Researcher: The target is the cytotoxic translational repressor of a toxin-antitoxin stability system from Cyanobacteriota.

Target sequence: MVNETKESQSIGLDLRYTRSFLVDLRDLEFSDQERIFALIFQKYRRIEHIYDLPGLVKLDAEGTLYRCTLDKYTIGLELKGNIIKFWRVLPTPVI

Starting nanobody, numbered sequentially: EVQLVESGGGVVQPGGSLRLSCVASRIIIKYLPMAWYRQTPGNQRDWLATISDRGITNYADSVKGRFTVSRDNAKNTVYLQMNSLRPEDTALYYCRDQFFSYWGQGTLVTVSS

The predicted pose of the binder on its target:
Amino acid sequence: MVNETKESQSIGLDLRYTRSFLVDLRDLEFSDQERIFALIFQKYRRIEHIYDLPGLVKLDAEGTLYRCTLDKYTIGLELKGNIIKFWRVLPTPVI
Amino acid sequence: EVQLVESGGGVVQPGGSLRLSCVASRIIIKYLPMAWYRQTPGNQRDWLATISDRGITNYADSVKGRFTVSRDNAKNTVYLQMNSLRPEDTALYYCRDQFFSYWGQGTLVTVSS
């Protein structure tokens, strides 16, 4: 007896954007907003592993807290299970 | 779990100095912007200073020139040097991680004659 369709491999991550992250996005310089929006919501709208994000740095031993770099900005990320929560987007300090 | 622990508060006369420390555990602050806040009874926490992961600092006008924020990444610690203290600087002082909003428990500074 053939069972229902095999589930596709569940390697995708569920991306969540906090209110604080969305407030940070709104407060970016206007020219940066469209570019950062395109990176986050178009280029990186689906990722299979947190390390698909550019400039990723692990911040804790448990692998829950991360920082990534998009353009001139750094983003605080929290990974729990298959959920990545975007907490903040802040300017990368000039060298 | 992530913890931020402030220390170095105490009682000091006006014009005096104190150095506060904030030691982080279970999070590497080398890559984090960190901040100091203070709170008086009945009020919200007031931002005082921020230090970026690269050491760039910003200060609230009320403390600019008197307070200095610094970091020692090897010790996973942020400092607040407070000089020329005034009675209105009396407050509970908190450090905060600016990405995930972890807070310390606070350290009390009392400036009185």

Modeller: Every structure and binding outcome here is a prediction, not a measurement.

Researcher: The first mutant combines Arg54Trp and Phe100Tyr. Arg54, in CDR2, has no consistent partner, while Phe100, in CDR3, nestles among the target's Leu59, Leu65, Gly76, Leu77 and Trp87.

Modeller: It scores far below the starting design, which remains the running best. No reliable binding arrangement emerges. A hydroxyl may be unwelcome in that hydrophobic pocket, but the two changes cannot be separated here.

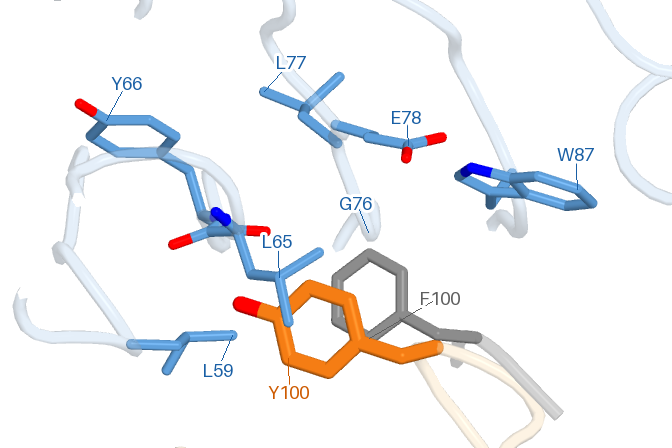
Phe100Tyr overlaid on the earlier pose near Leu59, Leu65 and Trp87, with the old side chain gray, the new one orange and target residues blue. Only one of the repeated predictions is pictured each time, with dashes for its possible hydrogen bonds; the description keeps to bonds found in a majority of the models.

Researcher: What about Gln98Asp in CDR3? Gln98 hydrogen-bonds through its backbone to target Arg88.

Modeller: The calculation disfavors it. The backbone bond survives and binder Tyr102 reaches target Leu65, but no salt bridge forms. Aspartate may be too short to make good use of its charge here.

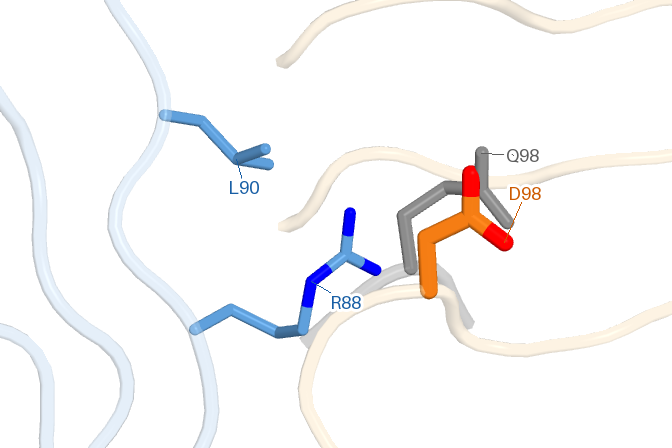
Gln98Asp beside target Arg88 and Leu90.

Researcher: Next is Ser52Gln, in CDR2, where the serine rests against target Pro93.

Modeller: Predicted affinity is higher, and this becomes the running best. Gln52 still meets Pro93, while binder Tyr31 loses a backbone hydrogen bond to target Arg67. The longer side chain might cover the proline ring better, though the contacts alone don't explain the gain.

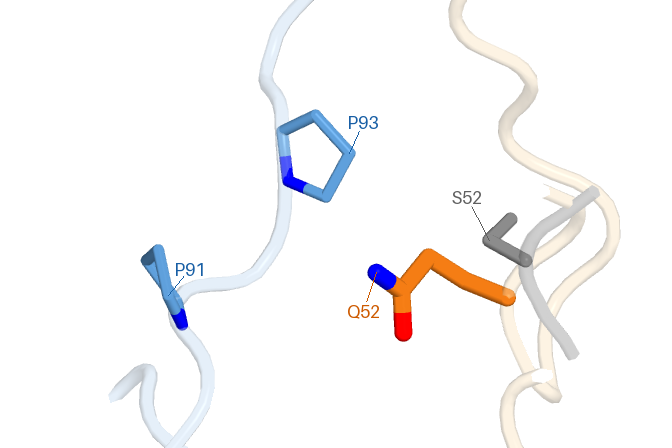
Ser52Gln with target Pro91 and Pro93.

Researcher: And Phe100Ile, replacing the ring in the target's Leu59, Leu65 and Trp87 pocket?

Modeller: It underperforms badly in silico, with no dependable placement on the target. Isoleucine is hydrophobic too, so shape probably matters: branching next to the backbone may keep it from entering the pocket.

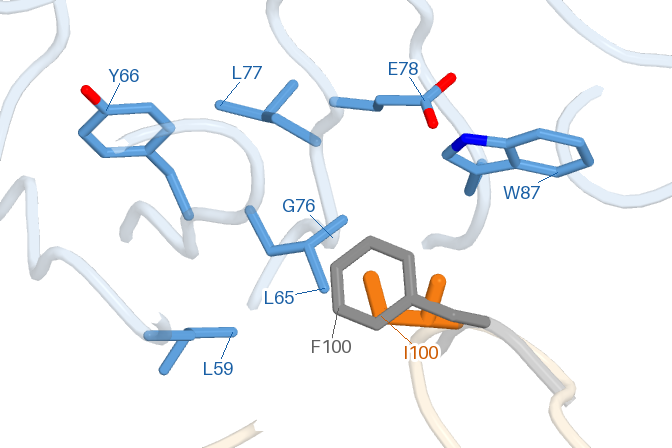
Phe100Ile among target Leu59, Leu65, Leu77 and Trp87.

Researcher: In CDR1, Tyr31 lies against the target's Val57, Leu59 and Arg67. How does Tyr31Trp fare?

Modeller: It scores below the running best. Tryptophan touches the same three residues, so its extra bulk finds no new partner and perhaps fits less comfortably.

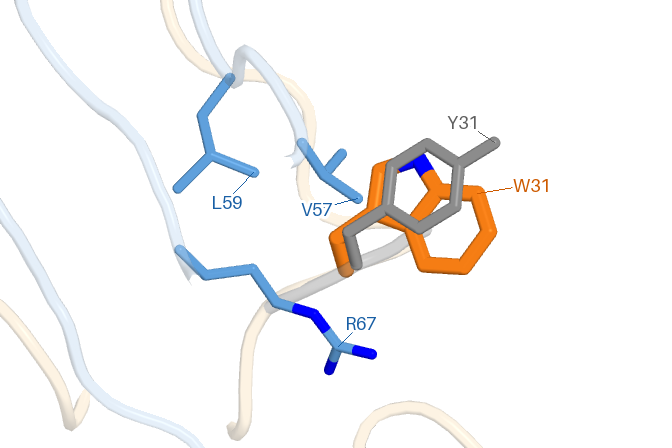
Tyr31Trp next to target Val57, Leu59 and Arg67.

Researcher: Tyr31Phe takes only the hydroxyl off the ring that meets those three residues.

Modeller: That is expected to hurt as well. All three contacts persist. The comparison suggests that the hydroxyl contributes, perhaps by suiting the polar surroundings of target Arg67, although no specific bond to it appears.

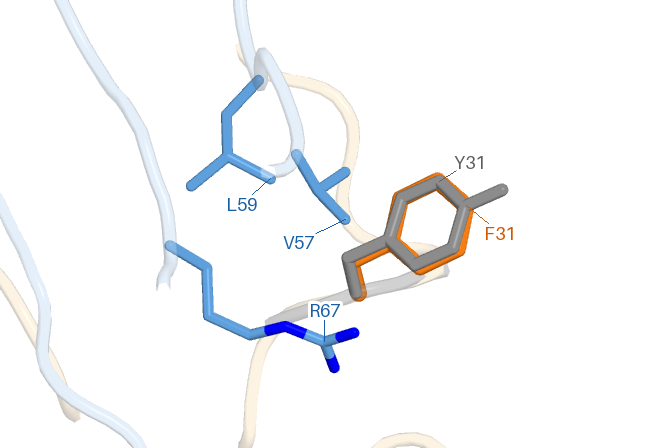
Tyr31Phe against target Val57, Leu59 and Arg67.

Researcher: Then Tyr31Thr, which offers the same target patch a hydroxyl on a small side chain?

Modeller: Predicted affinity is much lower. Threonine only grazes Val57, Leu59 and Arg67. Lost coverage is probably part of the cost, and a hydroxyl alone is no substitute for tyrosine.

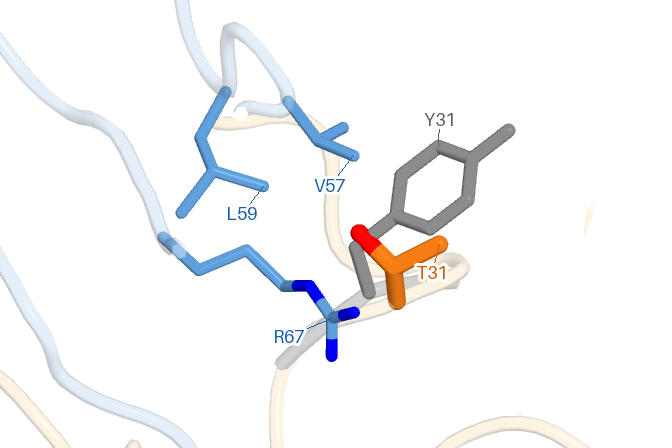
Tyr31Thr with target Val57, Leu59 and Arg67.

Researcher: Now Phe100Tyr by itself, on the ring normally enclosed by the target's leucines, Gly76 and Trp87.

Modeller: It is strongly disfavored by the calculation. The nanobody adopts a different pose, with Tyr100 against target Thr74 and Pro93 and hydrogen-bonded to the backbone of Pro91. The original pocket likely lacks room or a partner for the hydroxyl. This change could account for the first mutant's result by itself.

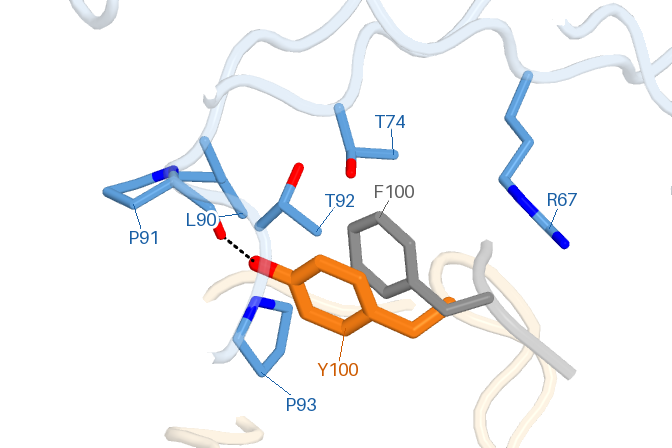
Phe100Tyr near target Thr74, Pro91 and Pro93, with the old binder overlaid on the new pose.

Researcher: This mutant pairs Ile27Phe with Tyr31Leu in CDR1. Ile27 contacts target Leu65, and Tyr31 covers Val57, Leu59 and Arg67.

Modeller: The pair scores far below the running best and yields no trustworthy complex. Losing the tyrosine is a plausible cause, given the earlier substitutions, but a bulkier residue at 27 could also interfere.

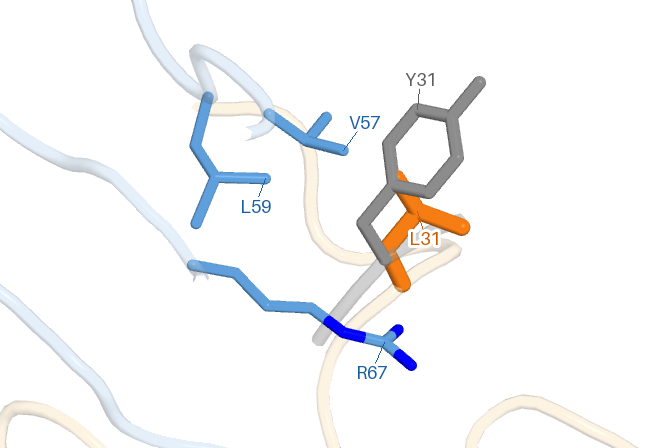
Tyr31Leu beside target Val57, Leu59 and Arg67.

Researcher: What does Leu32Asp do? This CDR1 leucine only brushes target Leu59.

Modeller: It is expected to hurt a great deal, and the nanobody finds no convincing pose. So slight a contact hardly explains that. Leu32 may support the loop's shape, or a charge may be costly beside the target's hydrophobic surface.

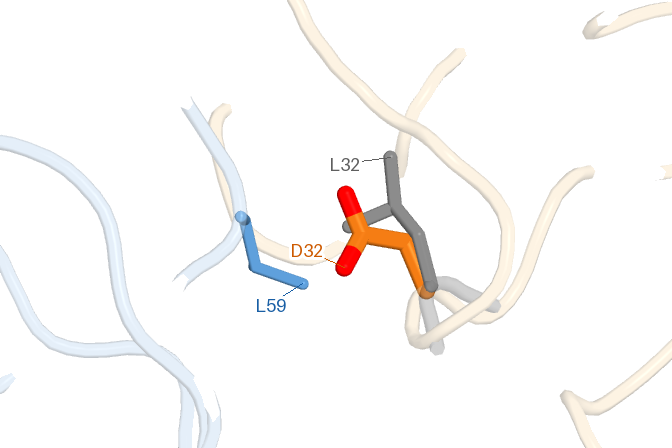
Leu32Asp overlaid on the earlier pose, near target Leu59.

Researcher: Back in CDR2, consider Arg54Thr. In the running best, Arg54 leans on target Thr92.

Modeller: Predicted affinity is about the same, so Arg54 stays. Threonine just skims target Pro93, and binder Tyr31 regains its backbone bond to Arg67. The arginine's contact seems to be worth little.

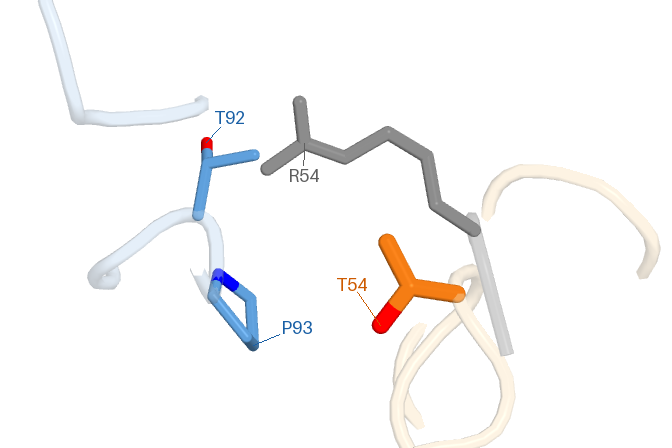
Arg54Thr with target Thr92 and Pro93.

Researcher: Next come Phe99Leu and Ser101Glu together in CDR3. Phe99 spans the target's Arg67, Thr74, Ile75, Gly76 and Leu90, while Ser101 has no lasting contact.

Modeller: This mutant outperforms the running best in silico, and both changes are carried forward. Leu99 keeps target Thr74, Gly76 and Leu90. Glu101 hydrogen-bonds to target Ser20 and lies along Arg88, forming a salt bridge. Binder Tyr31 recovers its backbone bond, while Gln98 loses its own. The new charge pair is an appealing explanation, but neither change is tested alone.

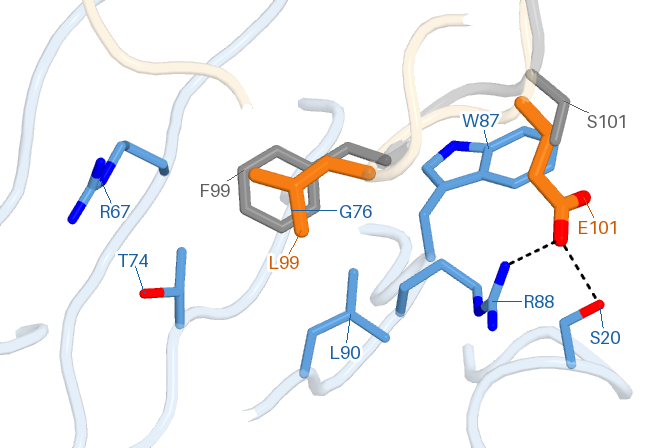
Phe99Leu and Ser101Glu with target Ser20, Thr74, Gly76, Arg88 and Leu90.

Researcher: How about Arg54Val, now that Arg54 again has no regular partner?

Modeller: It scores level with the running best and is not kept. Val54 reaches target Pro93 and Ile95, but binder Ile56 loses Pro93. One hydrophobic contact may simply replace another.

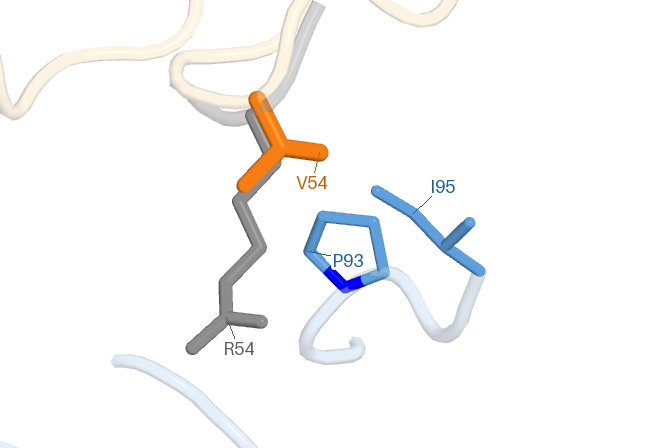
Arg54Val beside target Pro93 and Ile95.

Researcher: Phe100Ala reduces the side chain in the target's leucine-lined pocket to a methyl group.

Modeller: The calculation disfavors it heavily. Ala100 makes only glancing contact with target Trp87 and Arg88. Binder Leu32 gains Leu59 and Gln98 regains its backbone bond, but Tyr31, Ile56 and Glu101 each lose a packing contact. Emptying the pocket appears to unsettle the wider interface.

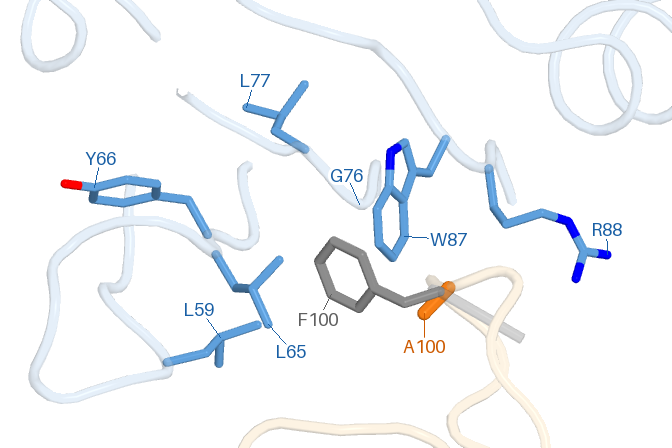
Phe100Ala with target Leu59, Leu65, Trp87 and Arg88.

Researcher: Take Leu99Phe with Glu101Asp. Leu99 sits on the target's Thr74, Gly76 and Leu90, and Glu101 engages Ser20 and Arg88.

Modeller: Predicted affinity is far lower. Phe99 recovers its earlier contacts and binder Pro33 meets target Leu90, but Asp101 holds on to nothing and Tyr31 loses its backbone bond. Aspartate is probably too short to bridge to Ser20 and Arg88, though the returning phenylalanine may share the cost.

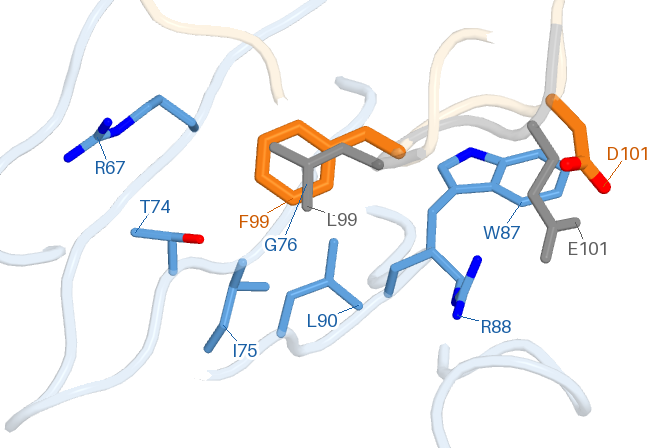
Leu99Phe and Glu101Asp near target Arg67, Thr74, Arg88 and Leu90.

Researcher: In CDR1, Ile28Leu comes with Tyr31Gly. Ile28 touches target Leu59 and shares a backbone hydrogen bond with it. Tyr31 has its three usual contacts and the backbone bond to Arg67.

Modeller: The mutant underperforms in silico. Leu28 preserves both interactions with Leu59, whereas Gly31 hardly reaches Arg67, so the missing ring is the likelier cause. The drop is milder than with threonine, though on a different background, so size alone may not explain position 31.

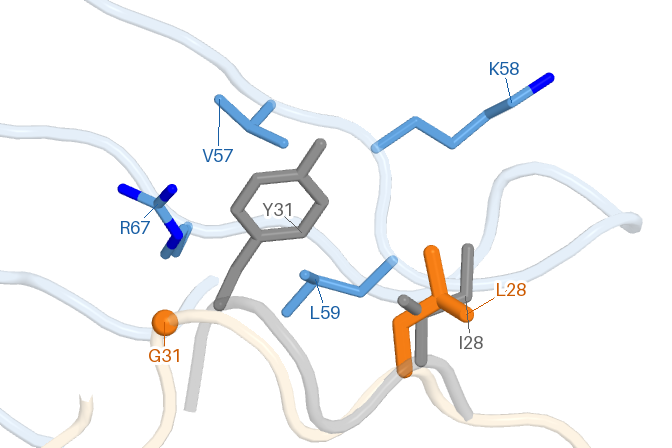
Tyr31Gly and Ile28Leu with target Val57, Leu59 and Arg67.

Researcher: And Gln98Glu? At this point Gln98 has only faint contact with target Arg88 and Leu90.

Modeller: It is favored by the calculation and becomes the running best. Glu98 restores the backbone bond to Arg88, without a salt bridge. Its charge may ease the repulsion between binder Arg96 and target Arg88. Aspartate's opposite result suggests that length matters too, although that mutant had different neighbors at 99 and 101.

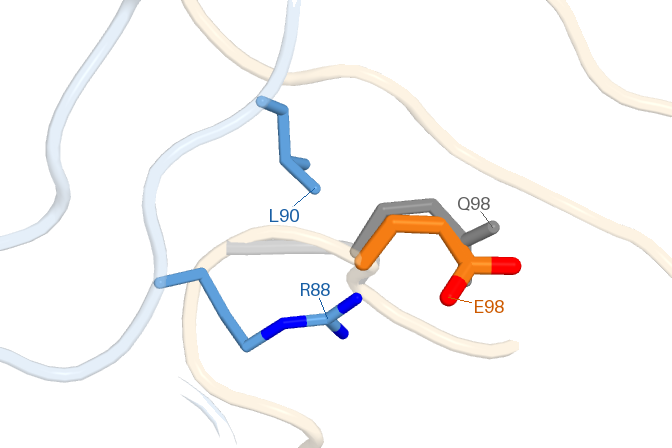
Gln98Glu beside target Arg88 and Leu90.

Researcher: What about Phe100Leu, where the ring contacts the target's Leu59, Leu65, Gly76, Leu77 and Trp87?

Modeller: It makes little difference in silico, so Phe100 stays. Leucine keeps all those partners except Leu59, and binder Tyr102 picks up target Leu65. Aromaticity seems dispensable. Like phenylalanine and unlike isoleucine, leucine branches farther from the backbone, which may let it reach inside.

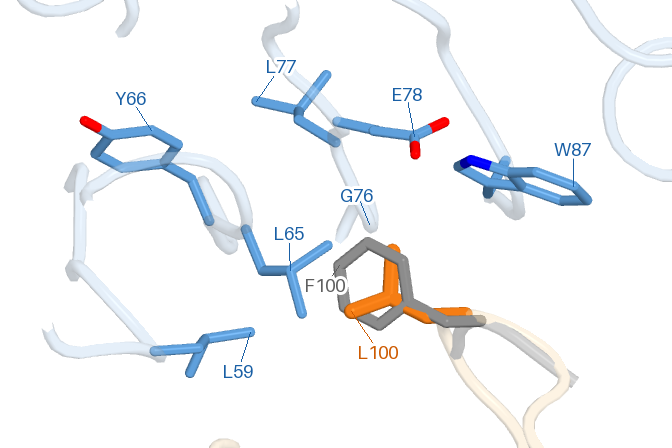
Phe100Leu among target Leu59, Leu65, Gly76, Leu77 and Trp87.

Researcher: Then there is Ile27Thr with Phe100Pro. Both original residues touch target Leu65, and Phe100 also fills the adjoining pocket.

Modeller: It scores far below the running best, with no credible docked structure. Proline would likely leave the pocket unfilled and constrain CDR3, while threonine offers Leu65 less hydrophobic surface. Their separate effects are unknown.

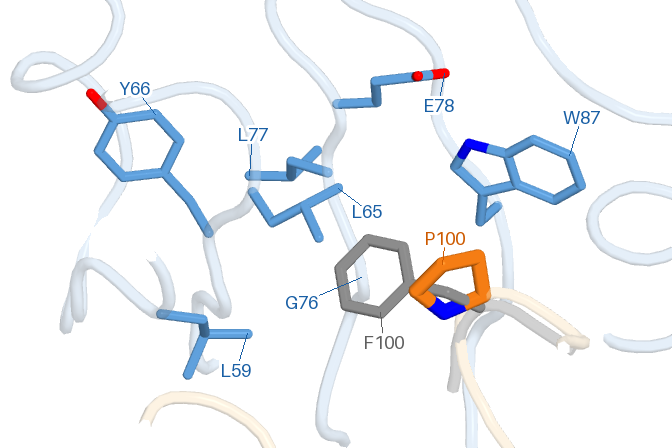
Phe100Pro overlaid on the earlier pose, near target Leu59, Leu65 and Trp87.

Researcher: Which design is best overall?

Modeller: The one carrying Ser52Gln, Gln98Glu, Phe99Leu and Ser101Glu. Its predicted affinity is far higher than the starting design's, and its interface is modelled with confidence.

Final sequence: EVQLVESGGGVVQPGGSLRLSCVASRIIIKYLPMAWYRQTPGNQRDWLATIQDRGITNYADSVKGRFTVSRDNAKNTVYLQMNSLRPEDTALYYCRDELFEYWGQGTLVTVSS

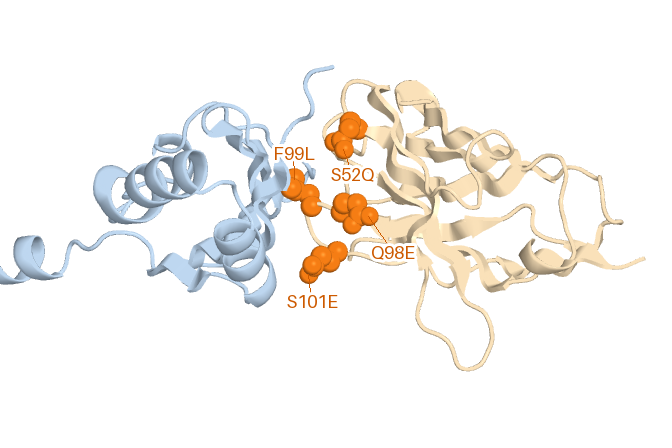
The whole final complex, with the target pale blue, the binder pale orange and side chains that differ from the start as orange spheres.

Researcher: So what does this target want from a binder?

Modeller: The predictions favor phenylalanine or leucine at binder position 100, in the pocket around target Leu65, Gly76, Leu77 and Trp87. They prefer tyrosine at 31, over target Val57, Leu59 and Arg67. Around target Arg88 they favor glutamate at 98, and glutamate at 101 in combination with leucine at 99. Glutamine at 52 suits target Pro93, while 54 tolerates arginine, threonine or valine.

The best design also retains Ile27 on target Leu65, Ile28 on Leu59, Ile56 on Pro93 and Ile95, and Asp53 in a salt bridge with Arg67, though none is tested alone. The calculations argue against tyrosine, isoleucine or alanine at 100, replacing Tyr31, and aspartate at 32, 98 and probably 101.